# Side-chain swaps in a minibinder for a nucleotidyltransferase

The target is a nucleotidyltransferase from unclassified Candidatus Dependentiae.

Target sequence: MYFYQAATILPSCFLFCSCYADHYDNNLRGSVTDEITILNGKINIAPLIKAQRAFDEAVAKAQTQLERDGAIQRFEFTYELLWKMLKKVLAFKGLNINNPRDVFREAAKEHLIEDPKIWFEVIKKRNMTTHIYSEMYAKEIFEFLPHFQKQLSKIIDQIKNL

Starting binder: NEFSEEELEEIINSAFGKAGKELEKAGYSEEDEKKVLKLYDALYDALDDGASLDDLIKIAEEFAKKDPLFKKYKEYLEKAKQ

Here is the predicted structure of the unmutated complex.
């Protein structure tokens, strides 16, 4: 099992991610985090949407290798927020699932996505960024990012209606 | 043989990380990088279809028969049986 740096060991991982997402929301509207809630106010999806916006901007503006690497890192972060958000949604329905592949299988059964195999491909690409000699594959991963963008937009549209 | 899907995914990723580091030290060509990606894709396709560790090792062995580049990848998958 690979871990993200120190963030996977400390509770501050979520605080760090939340703070990071707020920073990229174009100077925050009054420096207080907006809430976008689902399931009668039980789940706040604003951090995921802020990550999506930052990711979309990074993909659109990337021209140098450093900028492409930054877009890949935002892909990793946004993917983590997404599958953990889906885990929370499923837990609200009484389905306690603790790994990404089963989260996407169950999300398909709940009609949040059409086909979990699309998301198995996303998981594979995400694992390339952290577990394989990533310099060899950066171009391959970056070329995949528009597909992830499309799929992310679809699933966010579905979870907004909860 | 008796590995969960999640454990098999970790085994694949560990094997590629370890074998990749060794081959980086020896020098990679662009063609070698493309071959490695083909094996990675083949193993993930098999994982998605419910493959066992023995199935993954067979796939790596078929690749290694055609190109010695894959010998270390097969060896690291085999070590997981220990």
């Amino acid at each position: 099992m690979y871990f993200y740096q120190a963030a996977t060991i400390l509770p501050s991982c979520f605080l760090f991610c939340s703070c990071y997402a707020d920073h990229y929301d174009n100077n925050l509207r009054g420096s207080v985090t907006d809430e976008i809630t689902i399931l009668n106010g039980k789940i706040n999806i604003a951090p995921l949407i802020k990550a999506q916006r930052a990711f979309d901007e990074a993909v659109a503006k990337a021209q140098t290798q450093l900028e492409r690497d930054g877009a890949i890192q935002r892909f990793e972060f946004t993917y983590e927020l997404l599958w953990k958000m889906l885990k929370k949604v499923l837990a609200f329905k009484g389905l306690n699932i603790n790994n990404p592949r089963d989260v996407f299988r169950e999300a398909a059964k709940e009609h949040l996505i059409e086909d979990p195999k699309i998301w198995f491909e996303v998981i594979k690409k995400r694992n390339m960024t952290t577990h394989i000699y990533s310099e060899m594959y950066a171009k391959e991963i970056f070329e995949f990012l528009p597909h992830f963008q499309k799929q992310l937009s679809k699933i966010i549209d579905q979870i907004k209606n909860l | 043989n008796e590995f969960s899907e999640e454990e098999l995914e970790e085994i694949i990723n560990s094997a590629f990380g370890k074998a990749g580091k060794e081959l980086e030290k020896a020098g990679y060509s662009e063609e070698d990088e493309k071959k490695v990606l083909k094996l990675y894709d083949a193993l993930y396709d098999a994982l998605d279809d419910g493959a066992s560790l023995d199935d993954l090792i067979k796939i790596a062995e078929e690749f290694a028969k055609k190109d010695p580049l894959f010998k270390k990848y097969k060896e690291y998958l085999e070590k997981a049986k220990q």

All structures and binding outcomes here are computer predictions, not measurements.

## Helix 2 and the target's M128 to E140 stretch

Binder L37, on helix 2, rests against target M128 and E140. Does L37→H make this a weaker binder?

Prediction: Yes, weaker. H37 hydrogen-bonds to target E140 and meets Y137 but leaves M128, suggesting that a polar bond cannot replace leucine's hydrophobic fit. The starting sequence remains the working design.

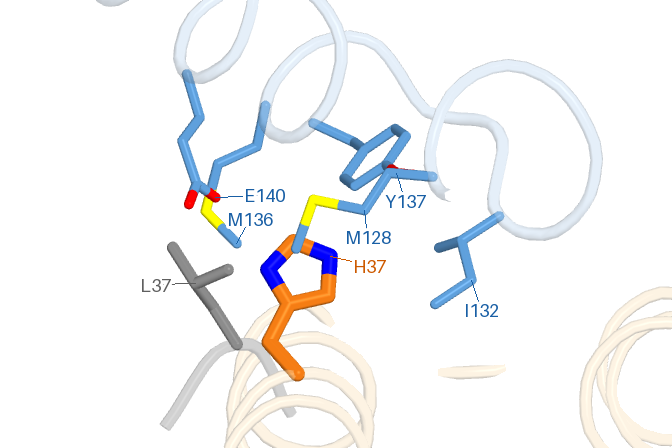
L37→H, with the old side chain gray, the new one orange, and target M128, I132, M136, Y137 and E140 blue. Here and below, any dashes link polar atoms that lie close in one sampled model; the description keeps to bonds found in a majority of the models.

Binder G17 grazes target H131, and binder E33 lies against target M136. What is the binding consequence of G17→S with E33→Q?

Prediction: Enhanced binding. S17 still only grazes H131. Q33 keeps M136, hydrogen-bonds to target S134, and adds packing and a backbone hydrogen bond with target Y137. The neutral amide looks the likelier contributor, though neither swap is tested alone. Both enter the working design.

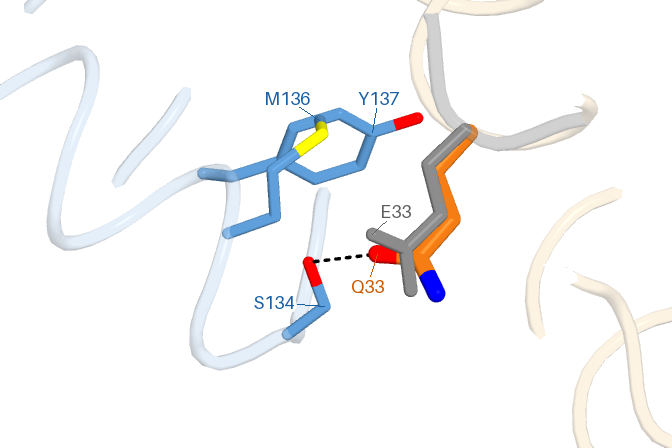
E33→Q beside target S134, M136 and Y137.

Binder Y40 nestles against target K124, M128 and I132, hydrogen-bonding to the backbone of the first two; binder L69 has no lasting target contact. Does Y40→P with L69→M strengthen, weaken or preserve binding?

Prediction: Weakens it greatly, by this estimate. Neither new residue holds the target. Binder D45 gains a salt bridge to target K124, but contacts with target R101, I132 and M136 are lost. Proline removes the ring and may distort helix 2, though its effect is not isolated.

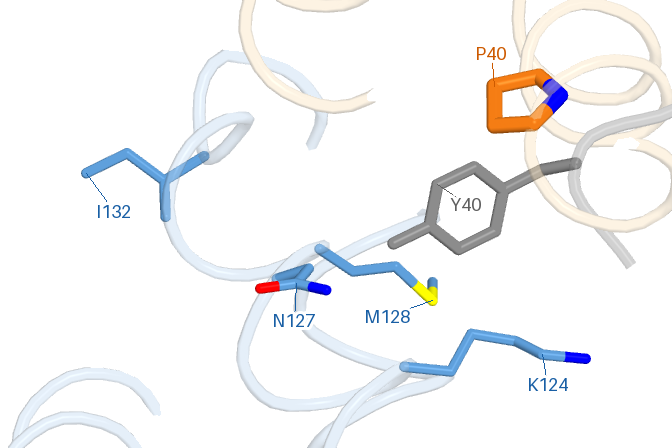
Y40→P beside target K124, N127, M128 and I132.

## The centre, around target N127, H131 and I132

Binder F16, on helix 1, leans on target I132. Suppose F16→M is introduced: what happens to binding?

Prediction: Probably little change. M16 touches target H131 instead, as does binder S17, while contacts with target R101 and F120 drop away. Gains and losses may cancel, and the working design keeps F16.

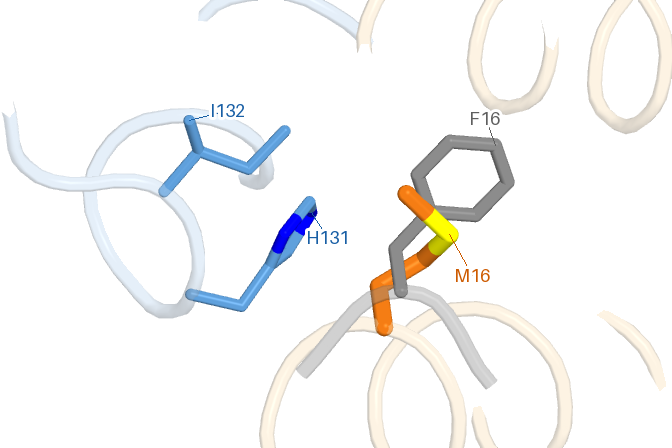
F16→M beside target H131 and I132.

Binder E22 has no stable partner on the target, whereas Y40 supplies packing and hydrogen bonds to the target backbone. Is binding better after E22→D with Y40→L, or not?

Prediction: No, it is worse. D22 stays uninvolved. L40 still touches target K124, M128 and I132 but makes no hydrogen bonds, and polar links to target R101 and Y137 disappear elsewhere. Leucine may fill this site less well than an aromatic ring, although the mutant carries both swaps.

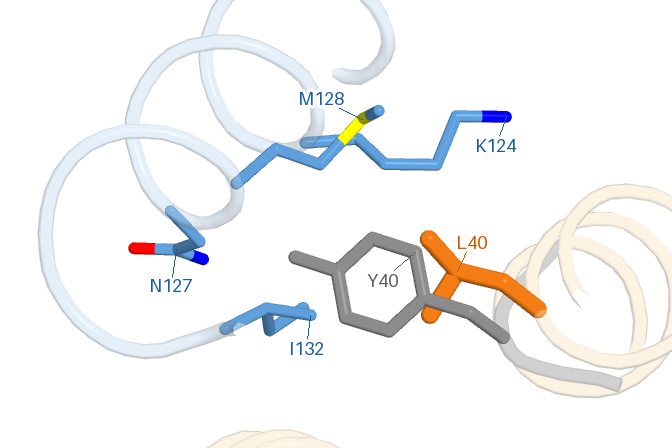
Y40→L beside target K124, N127, M128 and I132.

Binder N13, on helix 1, sits against target N127 and H131. Does N13→H make this a weaker binder?

Prediction: Yes, far weaker. H13 keeps both neighbours, but binder E9 loses its salt bridge to target R101. The bulkier ring may shift how the helix sits; the local contacts alone do not explain the drop.

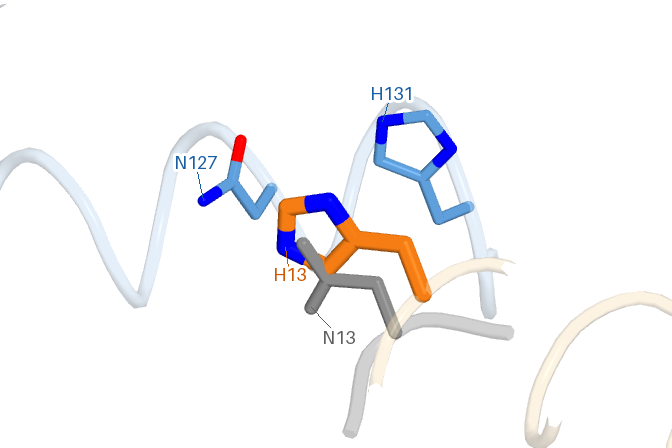
N13→H beside target N127 and H131.

## Target R101 and the flanks near H131 and M136

Binder V36 brushes target Y137, while binder D48 forms a salt bridge with target R101 and touches F120. What does V36→Y with D48→G mean for binding?

Prediction: Reduced binding. Y36 remains marginal, G48 hardly reaches R101, and binder Y40 loses its hydrogen bond to target M128. The missing charge pair and glycine's flexibility in a helix are plausible causes, but the swaps are not separated.

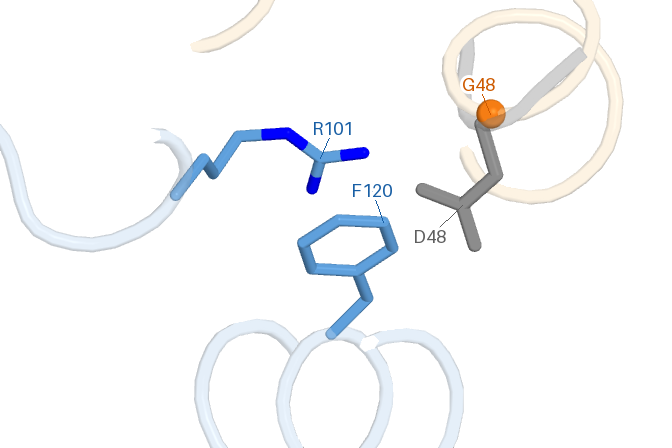
D48→G beside target R101 and F120.

Binder E9, on helix 1, pairs its charge with target R101 and hydrogen-bonds to target N127. Would E9→A strengthen, weaken or preserve binding?

Prediction: Weaken it sharply, by this estimate. A9 makes no lasting contact. A methyl group can replace neither polar interaction, so the glutamate probably serves as an anchor between two target helices.

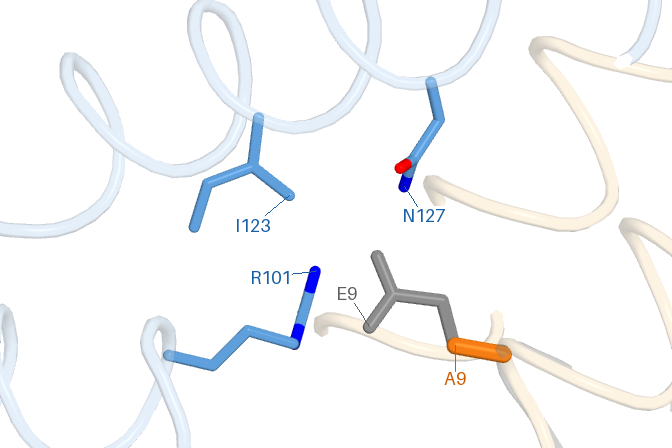
E9→A beside target R101, I123 and N127.

Binder S17 and E30 only skim target H131 and M136, respectively. Suppose S17→T and E30→Q are introduced: what happens to binding?

Prediction: Probably very little. T17 gains a hydrogen bond to H131, and Q30 still skims M136. The new bond may merely replace one with water. Neither swap is carried forward.

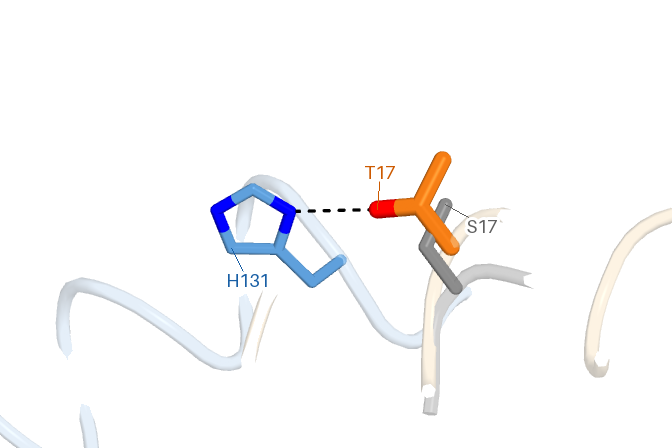
S17→T beside target H131.

Binder L47, on helix 2, lies against target R101. Is binding better after L47→W, or not?

Prediction: No, it is much worse. W47 still touches R101, but that arginine loses its packing with binder E5 and its salt bridge with binder E9. The large indole probably crowds this cluster of charges.

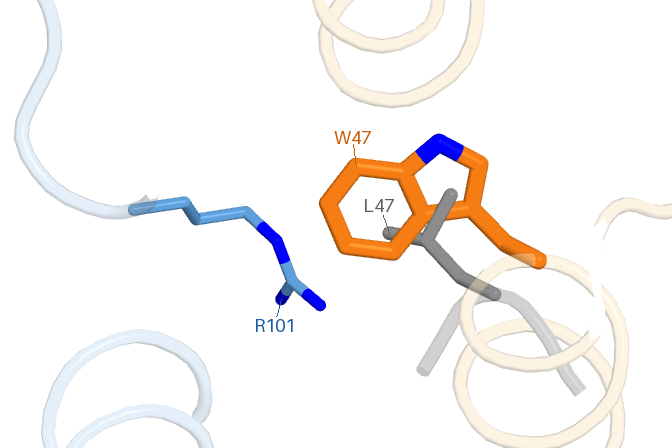
L47→W beside target R101.

Binder K34, also on helix 2, contacts target M136. Does K34→R make this a weaker binder?

Prediction: No, binding is about the same. R34 keeps the contact, so either long, positive side chain seems to serve. K34 stays in the working design.

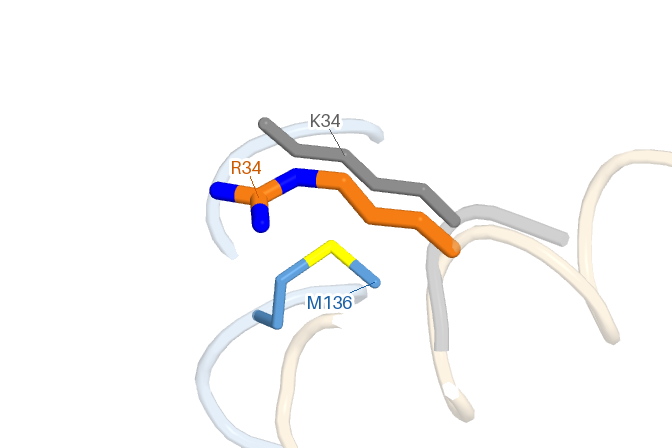
K34→R beside target M136.

Binder E9 links target R101 and N127, while binder Q33 engages target S134, M136 and Y137. What is the binding consequence of E9→K with Q33→H?

Prediction: Greatly reduced binding. This mutant cannot be placed reliably on the target, so its contacts are unknown. Lysine could be repelled by R101, and alanine at binder position 9 also fares badly, but H33 may share the blame.

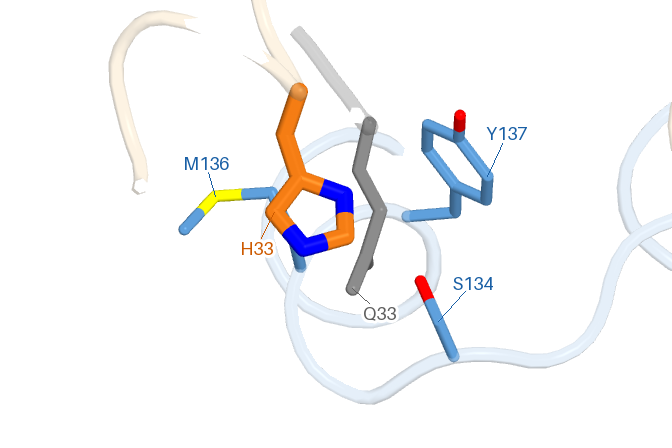
Q33→H beside target S134, M136 and Y137.

Binder E5 lies against target R101 and forms salt bridges with it and R105, close to the target's negative D102. Binder V36 brushes target Y137. Does E5→W with V36→F strengthen, weaken or preserve binding?

Prediction: Weakens it severely, by this estimate. The binder docks differently, with W5 against target W83, N99 and P100 and F36 lacking any steady partner. Losing the salt bridges may release helix 1, though either swap could contribute.

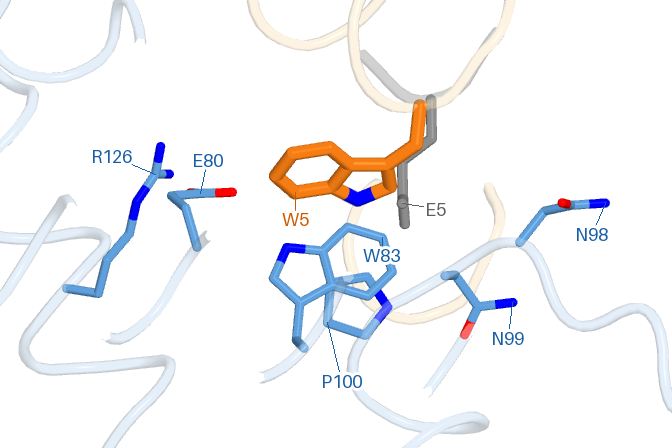
E5→W, with the old binder laid onto the new pose, near target residues including W83, N99 and P100.

Binder E5 offers both packing against target R101 and a negative charge for R101 and R105. Suppose E5→D is introduced: what happens to binding?

Prediction: It probably weakens. D5 retains both salt bridges and remains near target D102, but the packing is gone. Glutamate's extra methylene appears to matter even when the charge is preserved.

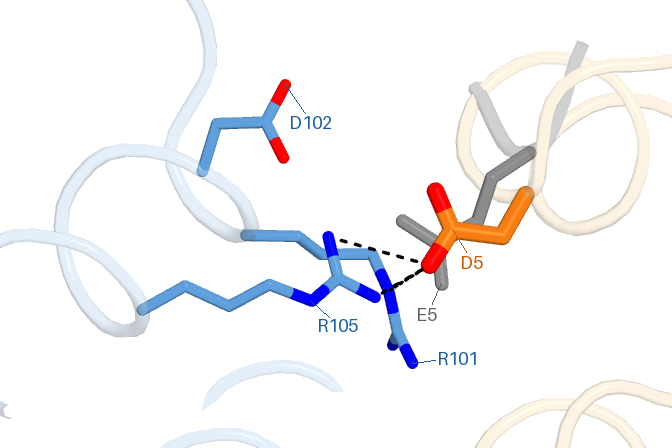
E5→D beside target R101, D102 and R105.

## The target surface from K124 to Y137

Binder Y40 covers target K124, M128 and I132 and hydrogen-bonds to the backbone there. Is binding better after Y40→E, or not?

Prediction: No, it is far worse. E40 hydrogen-bonds to target H131 and Y137 instead. Binder F16 trades target I132 for H131, and binder L37 gains target M136, while binder N13 and Q33 each lose an interaction. A carboxylate probably suits this largely nonpolar patch poorly.

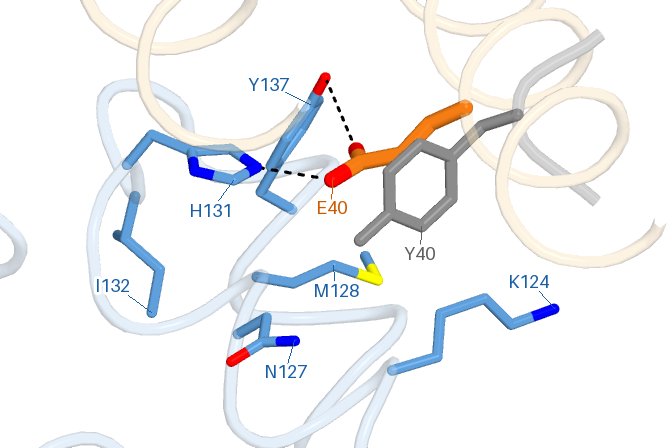
Y40→E beside target K124, N127, M128, H131, I132 and Y137.

Binder Y28, in a loop, only just reaches target Y137. Does Y28→F make this a weaker binder?

Prediction: No, binding is essentially unchanged. F28 is equally peripheral, and binder L37 loses touch with target E140. The hydroxyl seems dispensable, but the working design retains Y28.

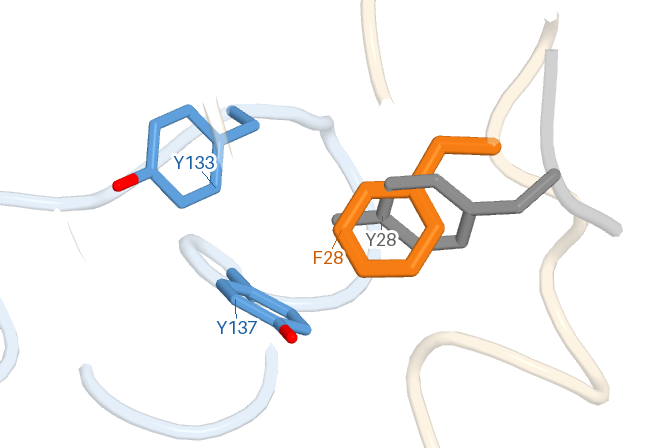
Y28→F beside target Y133 and Y137.

Binder Y40 still presents its ring to target K124, M128 and I132 and its hydroxyl to the target backbone. What does Y40→W mean for binding?

Prediction: Enhanced binding. W40 gives up the hydrogen bonds but keeps those neighbours and extends to target N127 and H131. Binder S17 gains a hydrogen bond to H131, while binder L37 leaves target E140. Broader aromatic packing probably outweighs the lost bonds. The swap joins the working design.

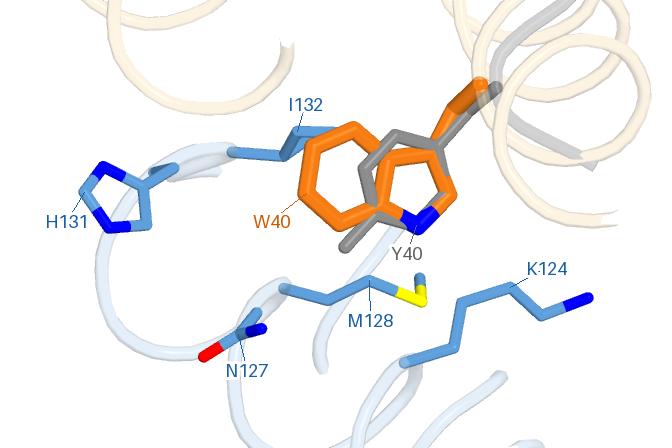
Y40→W beside target K124, N127, M128, H131 and I132.

## The whole interface

The best design combines G17→S, E33→Q and Y40→W. It is predicted to bind far better than the start, with a confidently modelled interface.

Final binder: NEFSEEELEEIINSAFSKAGKELEKAGYSEEDQKKVLKLWDALYDALDDGASLDDLIKIAEEFAKKDPLFKKYKEYLEKAKQ

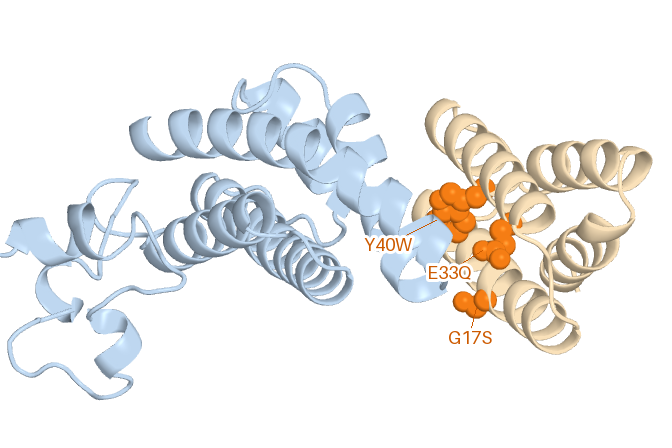
The final complex, with the target pale blue, the binder pale orange and the side chains that differ from the start as orange spheres.

The predictions favor acidic side chains around target R101: glutamate at binder positions 5 and 9 and, less certainly, aspartate at 48. They prefer a large aromatic at binder position 40, with tryptophan the best tried, over target M128 and I132. Binder Q33, facing target S134 and Y137, is favored in combination with S17.

Conservative swaps at binder positions 16, 17, 28, 30 and 34 make little predicted difference. The predictions favor keeping binder N13, L37 and L47, and avoiding histidine at 13 or 37, tryptophan at 47, smaller or charged residues at 40, and shortened or missing acids around target R101.